# Interface Chemistry of a Minibinder Against a CHC2-Type Zinc Finger Protein

A tyrosine, set beside a tryptophan on a β-strand, is the landmark of this site on the zinc finger CHC2-type domain-containing protein from [Eubacterium] siraeum. A 94-residue minibinder meets the site with helices and a short strand.

Target sequence: MSFSKSKPSNYVTKEQIERARNVDMVEFLERTEGFSVKKSGNGYRCDVHDSLFITNDRKGWYWNSRDEGGNNAIAFCMKIYGQSFTEAVKSLCGDI

Starting binder: GEEEEVSEEEGSEEEKAEFEREDRALKLAKRELLLMILRGYSPEEIRERLLEIFREEGFPEDEGRQYIALMFAFKEDEKEEALEEARAVLAELQ

This is the structural model for those sequences.
Amino acid sequence: MSFSKSKPSNYVTKEQIERARNVDMVEFLERTEGFSVKKSGNGYRCDVHDSLFITNDRKGWYWNSRDEGGNNAIAFCMKIYGQSFTEAVKSLCGDI
Amino acid sequence: GEEEEVSEEEGSEEEKAEFEREDRALKLAKRELLLMILRGYSPEEIRERLLEIFREEGFPEDEGRQYIALMFAFKEDEKEEALEEARAVLAELQ
Repeated sequence: MSFSKSKPSNYVTKEQIERARNVDMVEFLERTEGFSVKKSGNGYRCDVHDSLFITNDRKGWYWNSRDEGGNNAIAFCMKIYGQSFTEAVKSLCGDI
Repeated sequence: GEEEEVSEEEGSEEEKAEFEREDRALKLAKRELLLMILRGYSPEEIRERLLEIFREEGFPEDEGRQYIALMFAFKEDEKEEALEEARAVLAELQ
């Protein structure tokens, strides 16, 4: 009999990681922060933070005024929110 | 099994390493962009150089092109501040 795949707070599955990597950054920012994010050129731009941009594929982000960027929402949670890796993945997979 | 679970220590280390490589590529590209602007290179020359940096750092070319477009997108006052910092870097390298 195998145990549940869910674990205490210090563990995540590879499936959770992959799901978190594929979070739509535009929807994430609108849902989590309430930012208005609009199509702008070859990507998307946040109205409230007009130096924060999202890549055209809606996965990556670059925040010019902070000289920070990343290829997914996990990076955003870790760099901008200061979350640990497992906190970020769980937060992003907890979209229920 | 182990095949599906990633501990904070193990997962953080591998993912942090990947994110650090990606972050390094973006920062190297942005710094080079600013320095090339100060040296008077054309936008086309800058784009070609940044693509070389992304290629060397293992960034897919399509992803790199997206970031290049975003790196050129400044507010004007932020651009001037960034260029001032880049000028200080160049002065120290001399």

All structures and changes in binding described here come from computation, with none measured. Each candidate makes one or more swaps in the parent sequence, the best binder found up to that point.

## 1. Gly1→Asn/Glu4→Asn

With Gly1→Asn/Glu4→Asn, predicted binding is stronger. Binder position 1 stays free of lasting contact, and position 4 keeps its backbone hydrogen bond to target Lys14. Farther away, binder Leu70 comes to rest on target Ile54, and binder Glu78 engages target Ser51. The local contacts do not explain the gain, but both swaps enter the parent sequence.

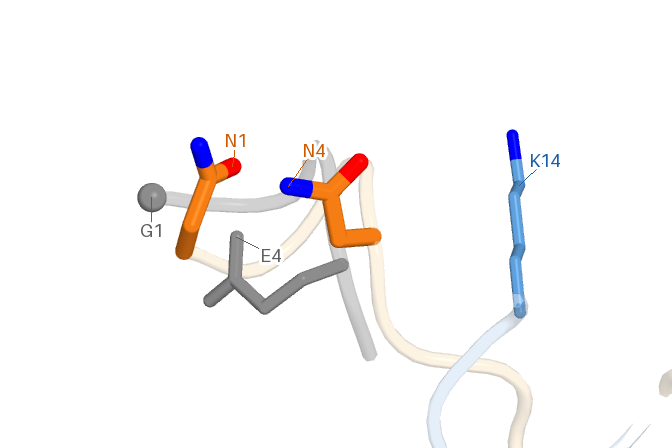
Gly1→Asn/Glu4→Asn is shown with target Lys14, with old side chains in gray, new ones in orange and target residues in blue. Throughout, dashed lines are the polar contacts of just the one model drawn; some don't hold up in repeat predictions, and the text doesn't count them.

## 2. Gly11→Val/Lys75→Arg

Gly11→Val/Lys75→Arg is predicted to destabilize the complex. The valine fits against target Phe85, which glycine only grazes, and the arginine preserves the salt bridge to target Asp50. However, binder Glu8 loses target Ser84, and binder Glu15 loses target Met78. Added bulk at position 11 may disturb these neighbours. Neither swap is kept.

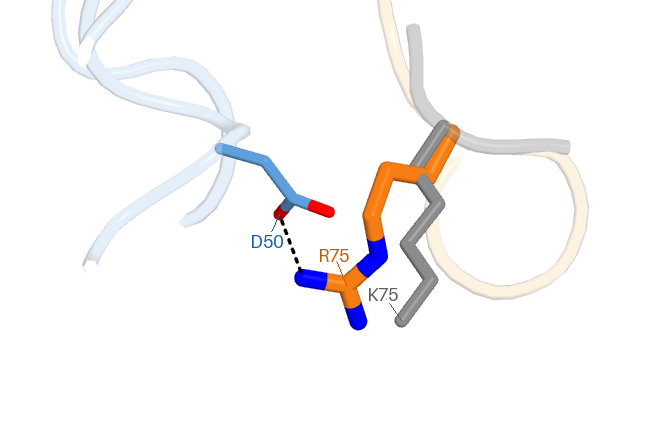
Lys75→Arg appears beside target Asp50, with the old binder overlaid on the new pose.

## 3. Glu85→Arg

Glu85→Arg leaves predicted binding about the same. Neither side chain at this position in the binder's fourth helix holds a contact with the target, which probably explains why reversing the charge matters so little. The parent sequence stands.

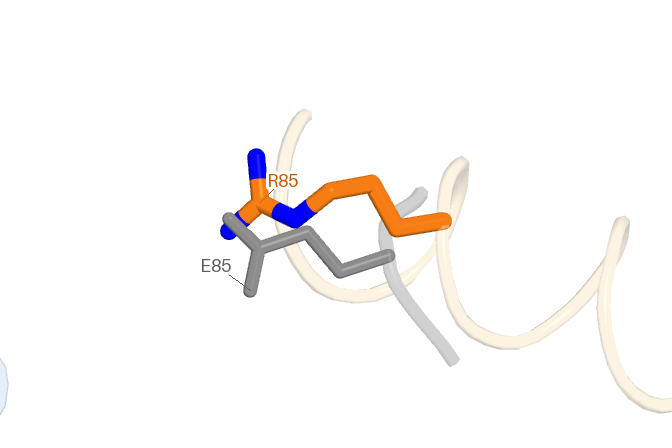
Glu85→Arg is shown with the old binder overlaid on the new pose and no target residue near enough to draw.

## 4. Glu22→Phe

The modelled interface improves greatly with Glu22→Phe. Glutamate only skims target Gly69, Gly70, Asn71 and Lys79, whereas phenylalanine lies against the glycines and Asn71. Glycines leave the backbone exposed, and a flat ring plausibly covers such a surface better than a carboxylate that prefers water. Binder Ala73 also gains a hydrogen bond from its backbone to target Arg45. Phe22 is carried forward.

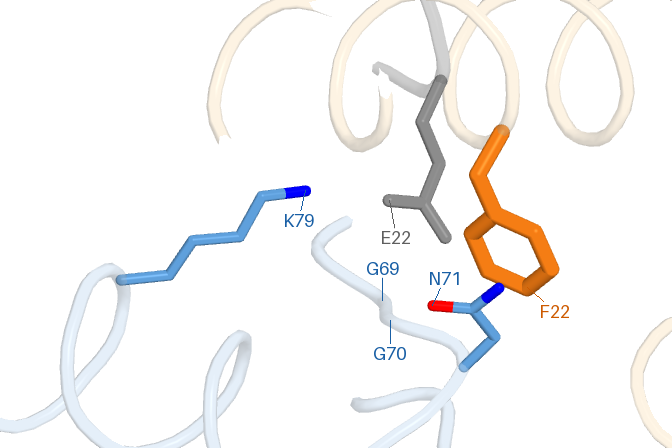
Glu22→Phe is shown with target Gly69, Gly70, Asn71 and Lys79.

## 5. Glu5→Asp

The predicted effect of Glu5→Asp is neutral. From the binder's strand, either acid leans on target Tyr11, so the contact seems not to need glutamate's extra length. The swap is not adopted.

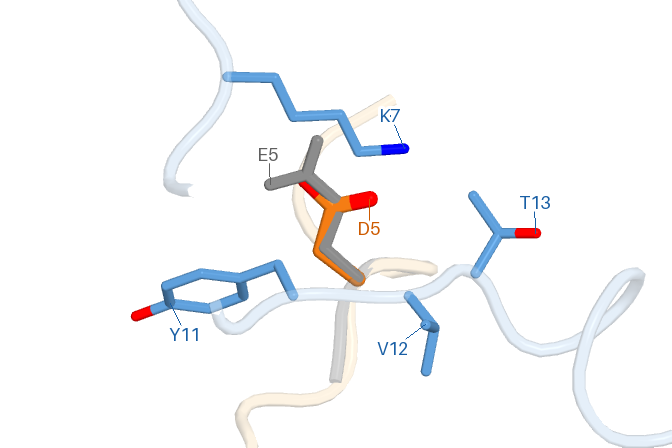
Glu5→Asp appears with target Lys7, Tyr11, Val12 and Thr13.

## 6. Leu70→Trp

Leu70→Trp makes little difference to predicted binding. Leucine, on the binder's third helix, already covers target Phe53, Thr55, Trp61 and Tyr62, and tryptophan extends that footprint to Gly60. The patch apparently accommodates a larger hydrophobic group without rewarding it. Leu70 stays.

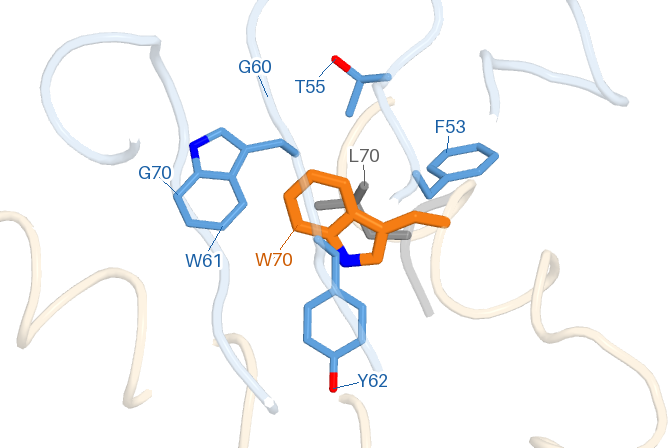
Leu70→Trp faces target Phe53, Thr55, Gly60, Trp61, Tyr62 and Gly70.

## 7. Phe22→Tyr/Tyr67→Glu

Predicted binding is much weaker after Phe22→Tyr/Tyr67→Glu. The new ring at position 22 still covers target Gly69, Gly70 and Asn71, but binder Glu67 scarcely reaches Asn71, on which Tyr67 rests. Binder Leu70 also loses target Trp61 and Tyr62. Trading an aromatic ring for a charge may loosen this region, although the added hydroxyl at position 22 could share the cost. Both swaps are discarded.

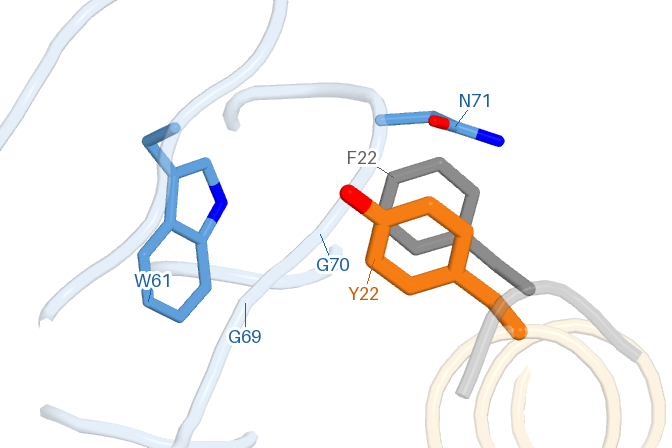
Phe22→Tyr is shown with target Trp61, Gly69, Gly70 and Asn71.

## 8. Asp23→Asn/Phe74→Met

Asp23→Asn/Phe74→Met is predicted to stabilize the complex. Binder position 23 gives up a salt bridge with target Lys79 to sit against target Gly69 and hydrogen-bond to its backbone. Position 74 only brushes target Asn64, before and after. Meanwhile, binder Lys27 forms a salt bridge with target Asp67, and binder Met71 meets target Tyr62.

A neutral amide can donate a hydrogen bond and may suit the acidic stretch at target Asp67 and Glu68, though its contribution is not isolated. Both swaps join the parent sequence.

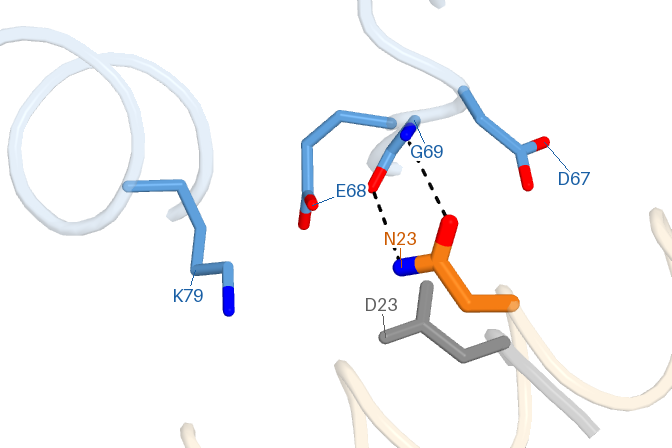
Asp23→Asn appears among target Asp67, Glu68, Gly69 and Lys79.

## 9. Val6→Tyr/Glu8→Gly

Val6→Tyr/Glu8→Gly has no appreciable predicted effect. The tyrosine touches target Lys7, Tyr11 and Thr13 instead of Lys14 and Ile17, while the glycine sheds hydrogen bonds to target Asn10, Ser84, Phe85 and Thr86. The backbone bond to target Val12 passes from binder position 6 to Ser7, and binder Glu18 pairs with target Arg21. This rearrangement may offset the losses. The parent sequence is retained.

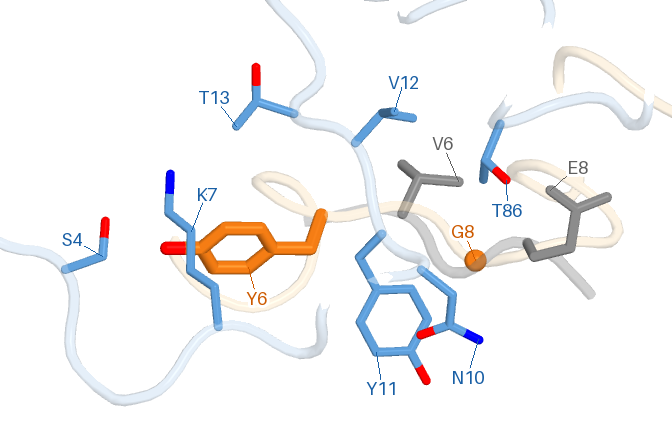
Val6→Tyr/Glu8→Gly is shown with target residues including Lys7, Asn10, Tyr11, Val12, Thr13 and Thr86.

## 10. Glu15→Met

Predicted binding holds level with Glu15→Met. Methionine keeps the packing against target Ile74, Met78 and Phe85 but cannot form glutamate's salt bridge to target Arg21. Binder Glu18 takes up that partner, perhaps compensating. The swap is set aside.

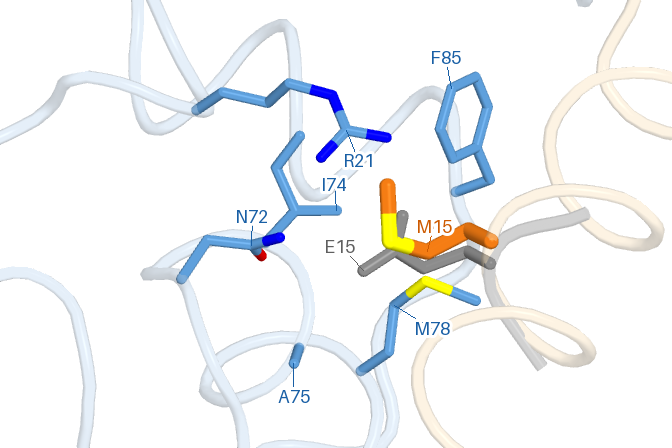
Glu15→Met appears with target Arg21, Asn72, Ile74, Ala75, Met78 and Phe85.

## 11. Ser7→Thr/Glu78→Val

The modelled interface deteriorates with Ser7→Thr/Glu78→Val. Position 7 remains in marginal contact with the target, while valine at 78 forfeits glutamate's packing and hydrogen bond with target Asn64. Binder Leu70 and Met71 also part from target Trp61 and Tyr62, respectively. The missing polar contact is a plausible cause, although the swaps are not tested separately. Neither is kept.

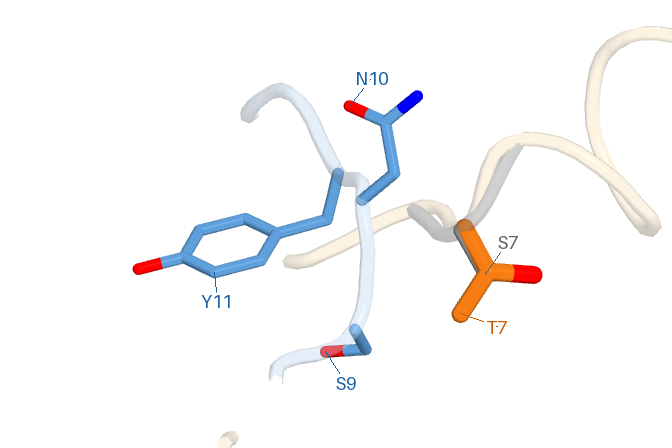
Ser7→Thr is shown beside target Ser9, Asn10 and Tyr11.

## 12. Glu5→Met/Phe22→Glu

The predicted effect of Glu5→Met/Phe22→Glu is strongly negative. Methionine stays on target Tyr11 but drops the salt bridge to target Lys7. Glutamate at 22 touches target Gly70 and hydrogen-bonds to the backbone of Asn71, yet no longer covers Gly69. Since the reverse swap alone gives a large gain in candidate 4, removal of the ring is the likelier cause. The parent sequence is unchanged.

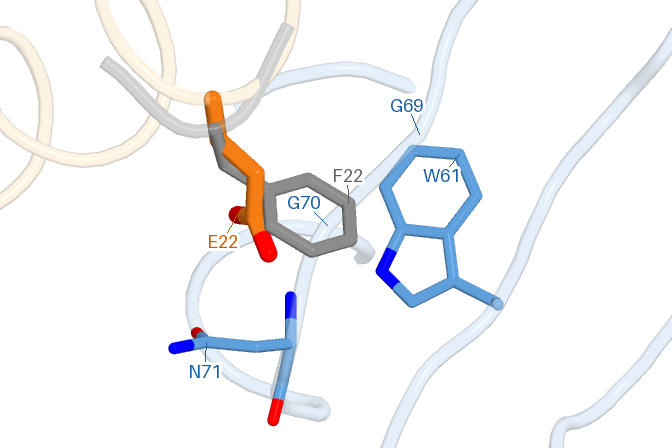
Phe22→Glu appears with target Trp61, Gly69, Gly70 and Asn71.

## 13. Lys27→Asn/Ala73→Phe

Lys27→Asn/Ala73→Phe is predicted to destabilize the complex severely. In the parent sequence, Lys27 pairs with target Asp67, while Ala73 sits against target Phe53 and bonds through its backbone to target Arg45. The candidate cannot be placed reliably on the target, so its contacts are unknown. Crowding by the new ring and loss of the charge pair are both possible causes. The swaps are dropped.

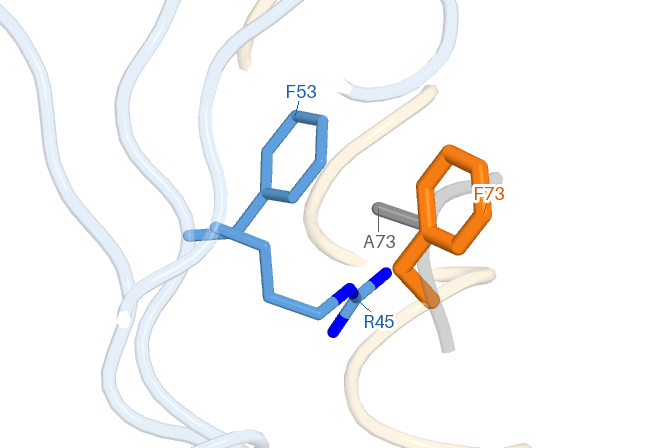
Ala73→Phe is shown near target Arg45 and Phe53, with the candidate superimposed on the earlier design's pose.

## 14. Glu5→Ile/Phe19→Ile

For Glu5→Ile/Phe19→Ile, the predicted effect is positive. Binder Ile5 retains target Tyr11 without the salt bridge to Lys7. Binder Ile19 retains target Ala75 and Lys79 but releases Met78, which binder Lys16 now touches. A β-branched residue may favor the strand at position 5, and a smaller side chain may seat the helix better at 19, but their contributions cannot be separated. Both pass into the parent sequence.

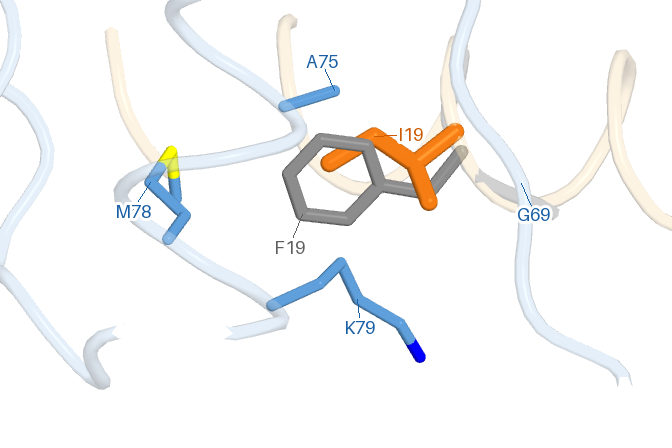
Phe19→Ile appears with target Gly69, Ala75, Met78 and Lys79.

## 15. Glu8→Leu/Leu26→Pro

With Glu8→Leu/Leu26→Pro, predicted binding is far weaker. Leucine at 8 loses the hydrogen bonds to target Asn10, Ser84, Phe85 and Thr86. Proline still touches target Tyr62, but the binder shifts position on the target. Because candidate 9 tolerates the loss of Glu8, suspicion falls on proline, which lacks the amide hydrogen needed within a helix, though leucine's bulk may also interfere. Neither swap is adopted.

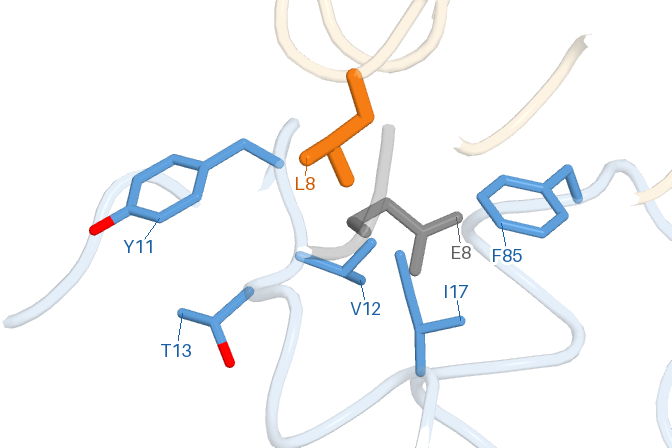
Glu8→Leu is shown with target Tyr11, Val12, Thr13, Ile17 and Phe85, with the old binder overlaid on the new pose.

## 16. Val6→Tyr/Glu85→Arg

Val6→Tyr/Glu85→Arg leaves predicted binding essentially unchanged. Here tyrosine preserves valine's backbone bond to target Val12 and its packing against Lys14 and Ile17, although binder Glu8 loses its backbone bond to target Asn10. Binder position 85 again has no lasting contact. The strand appears to accept either side chain at position 6, and the parent sequence stands.

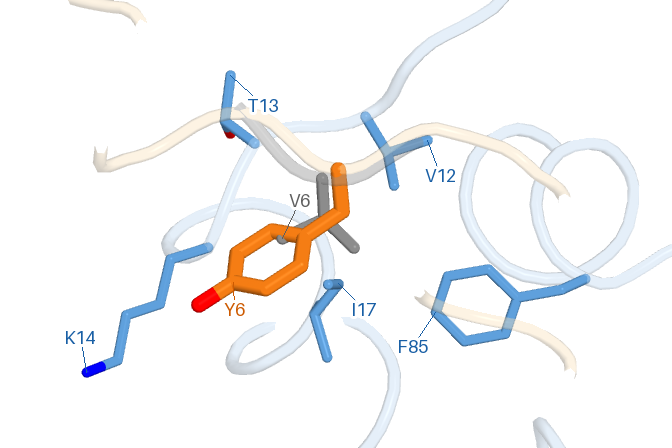
Val6→Tyr appears with target Val12, Thr13, Lys14, Ile17 and Phe85.

## The best design and what the target favors

Candidate 14 is the best design overall, with far stronger predicted binding than the start. It carries Gly1→Asn/Glu4→Asn/Glu5→Ile/Phe19→Ile/Glu22→Phe/Asp23→Asn/Phe74→Met.

Final binder: NEENIVSEEEGSEEEKAEIERFNRALKLAKRELLLMILRGYSPEEIRERLLEIFREEGFPEDEGRQYIALMFAMKEDEKEEALEEARAVLAELQ

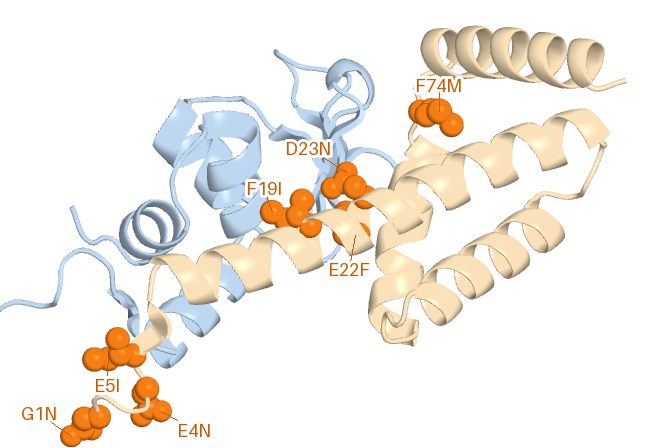
The whole final complex is shown with the target in pale blue, the binder in pale orange and side chains that differ from the start as orange spheres.

The predictions most clearly favor phenylalanine at binder position 22, lying across target Gly69, Gly70 and Asn71. On the less certain evidence of paired swaps, they favor an aliphatic residue at 19 against target Ala75 and Lys79, a neutral amide at 23 for the backbone of target Gly69, and a positive charge at 27 opposite target Asp67.

On the adjoining surface, the preferred designs keep an aromatic residue at binder position 67 against target Asn71, a small residue at 73 against target Phe53, and a hydrogen-bonding side chain at 78 for target Asn64. Position 70 covers the aromatic patch around target Tyr62 about equally well as leucine or tryptophan. The binder's strand, which pairs with the target through its backbone, accepts varied side chains at 5 and 6, and position 15 packs as either glutamate or methionine.

The predictions argue against glutamate at 22 and, with the same caution about paired swaps, against an acid at 67, proline at 26, a bulky ring at 73, and valine at 11 or 78. Overall, they favor close coverage of the target's exposed backbone and aromatic patch, even where a salt bridge to target Lys7 or Lys79 is given up.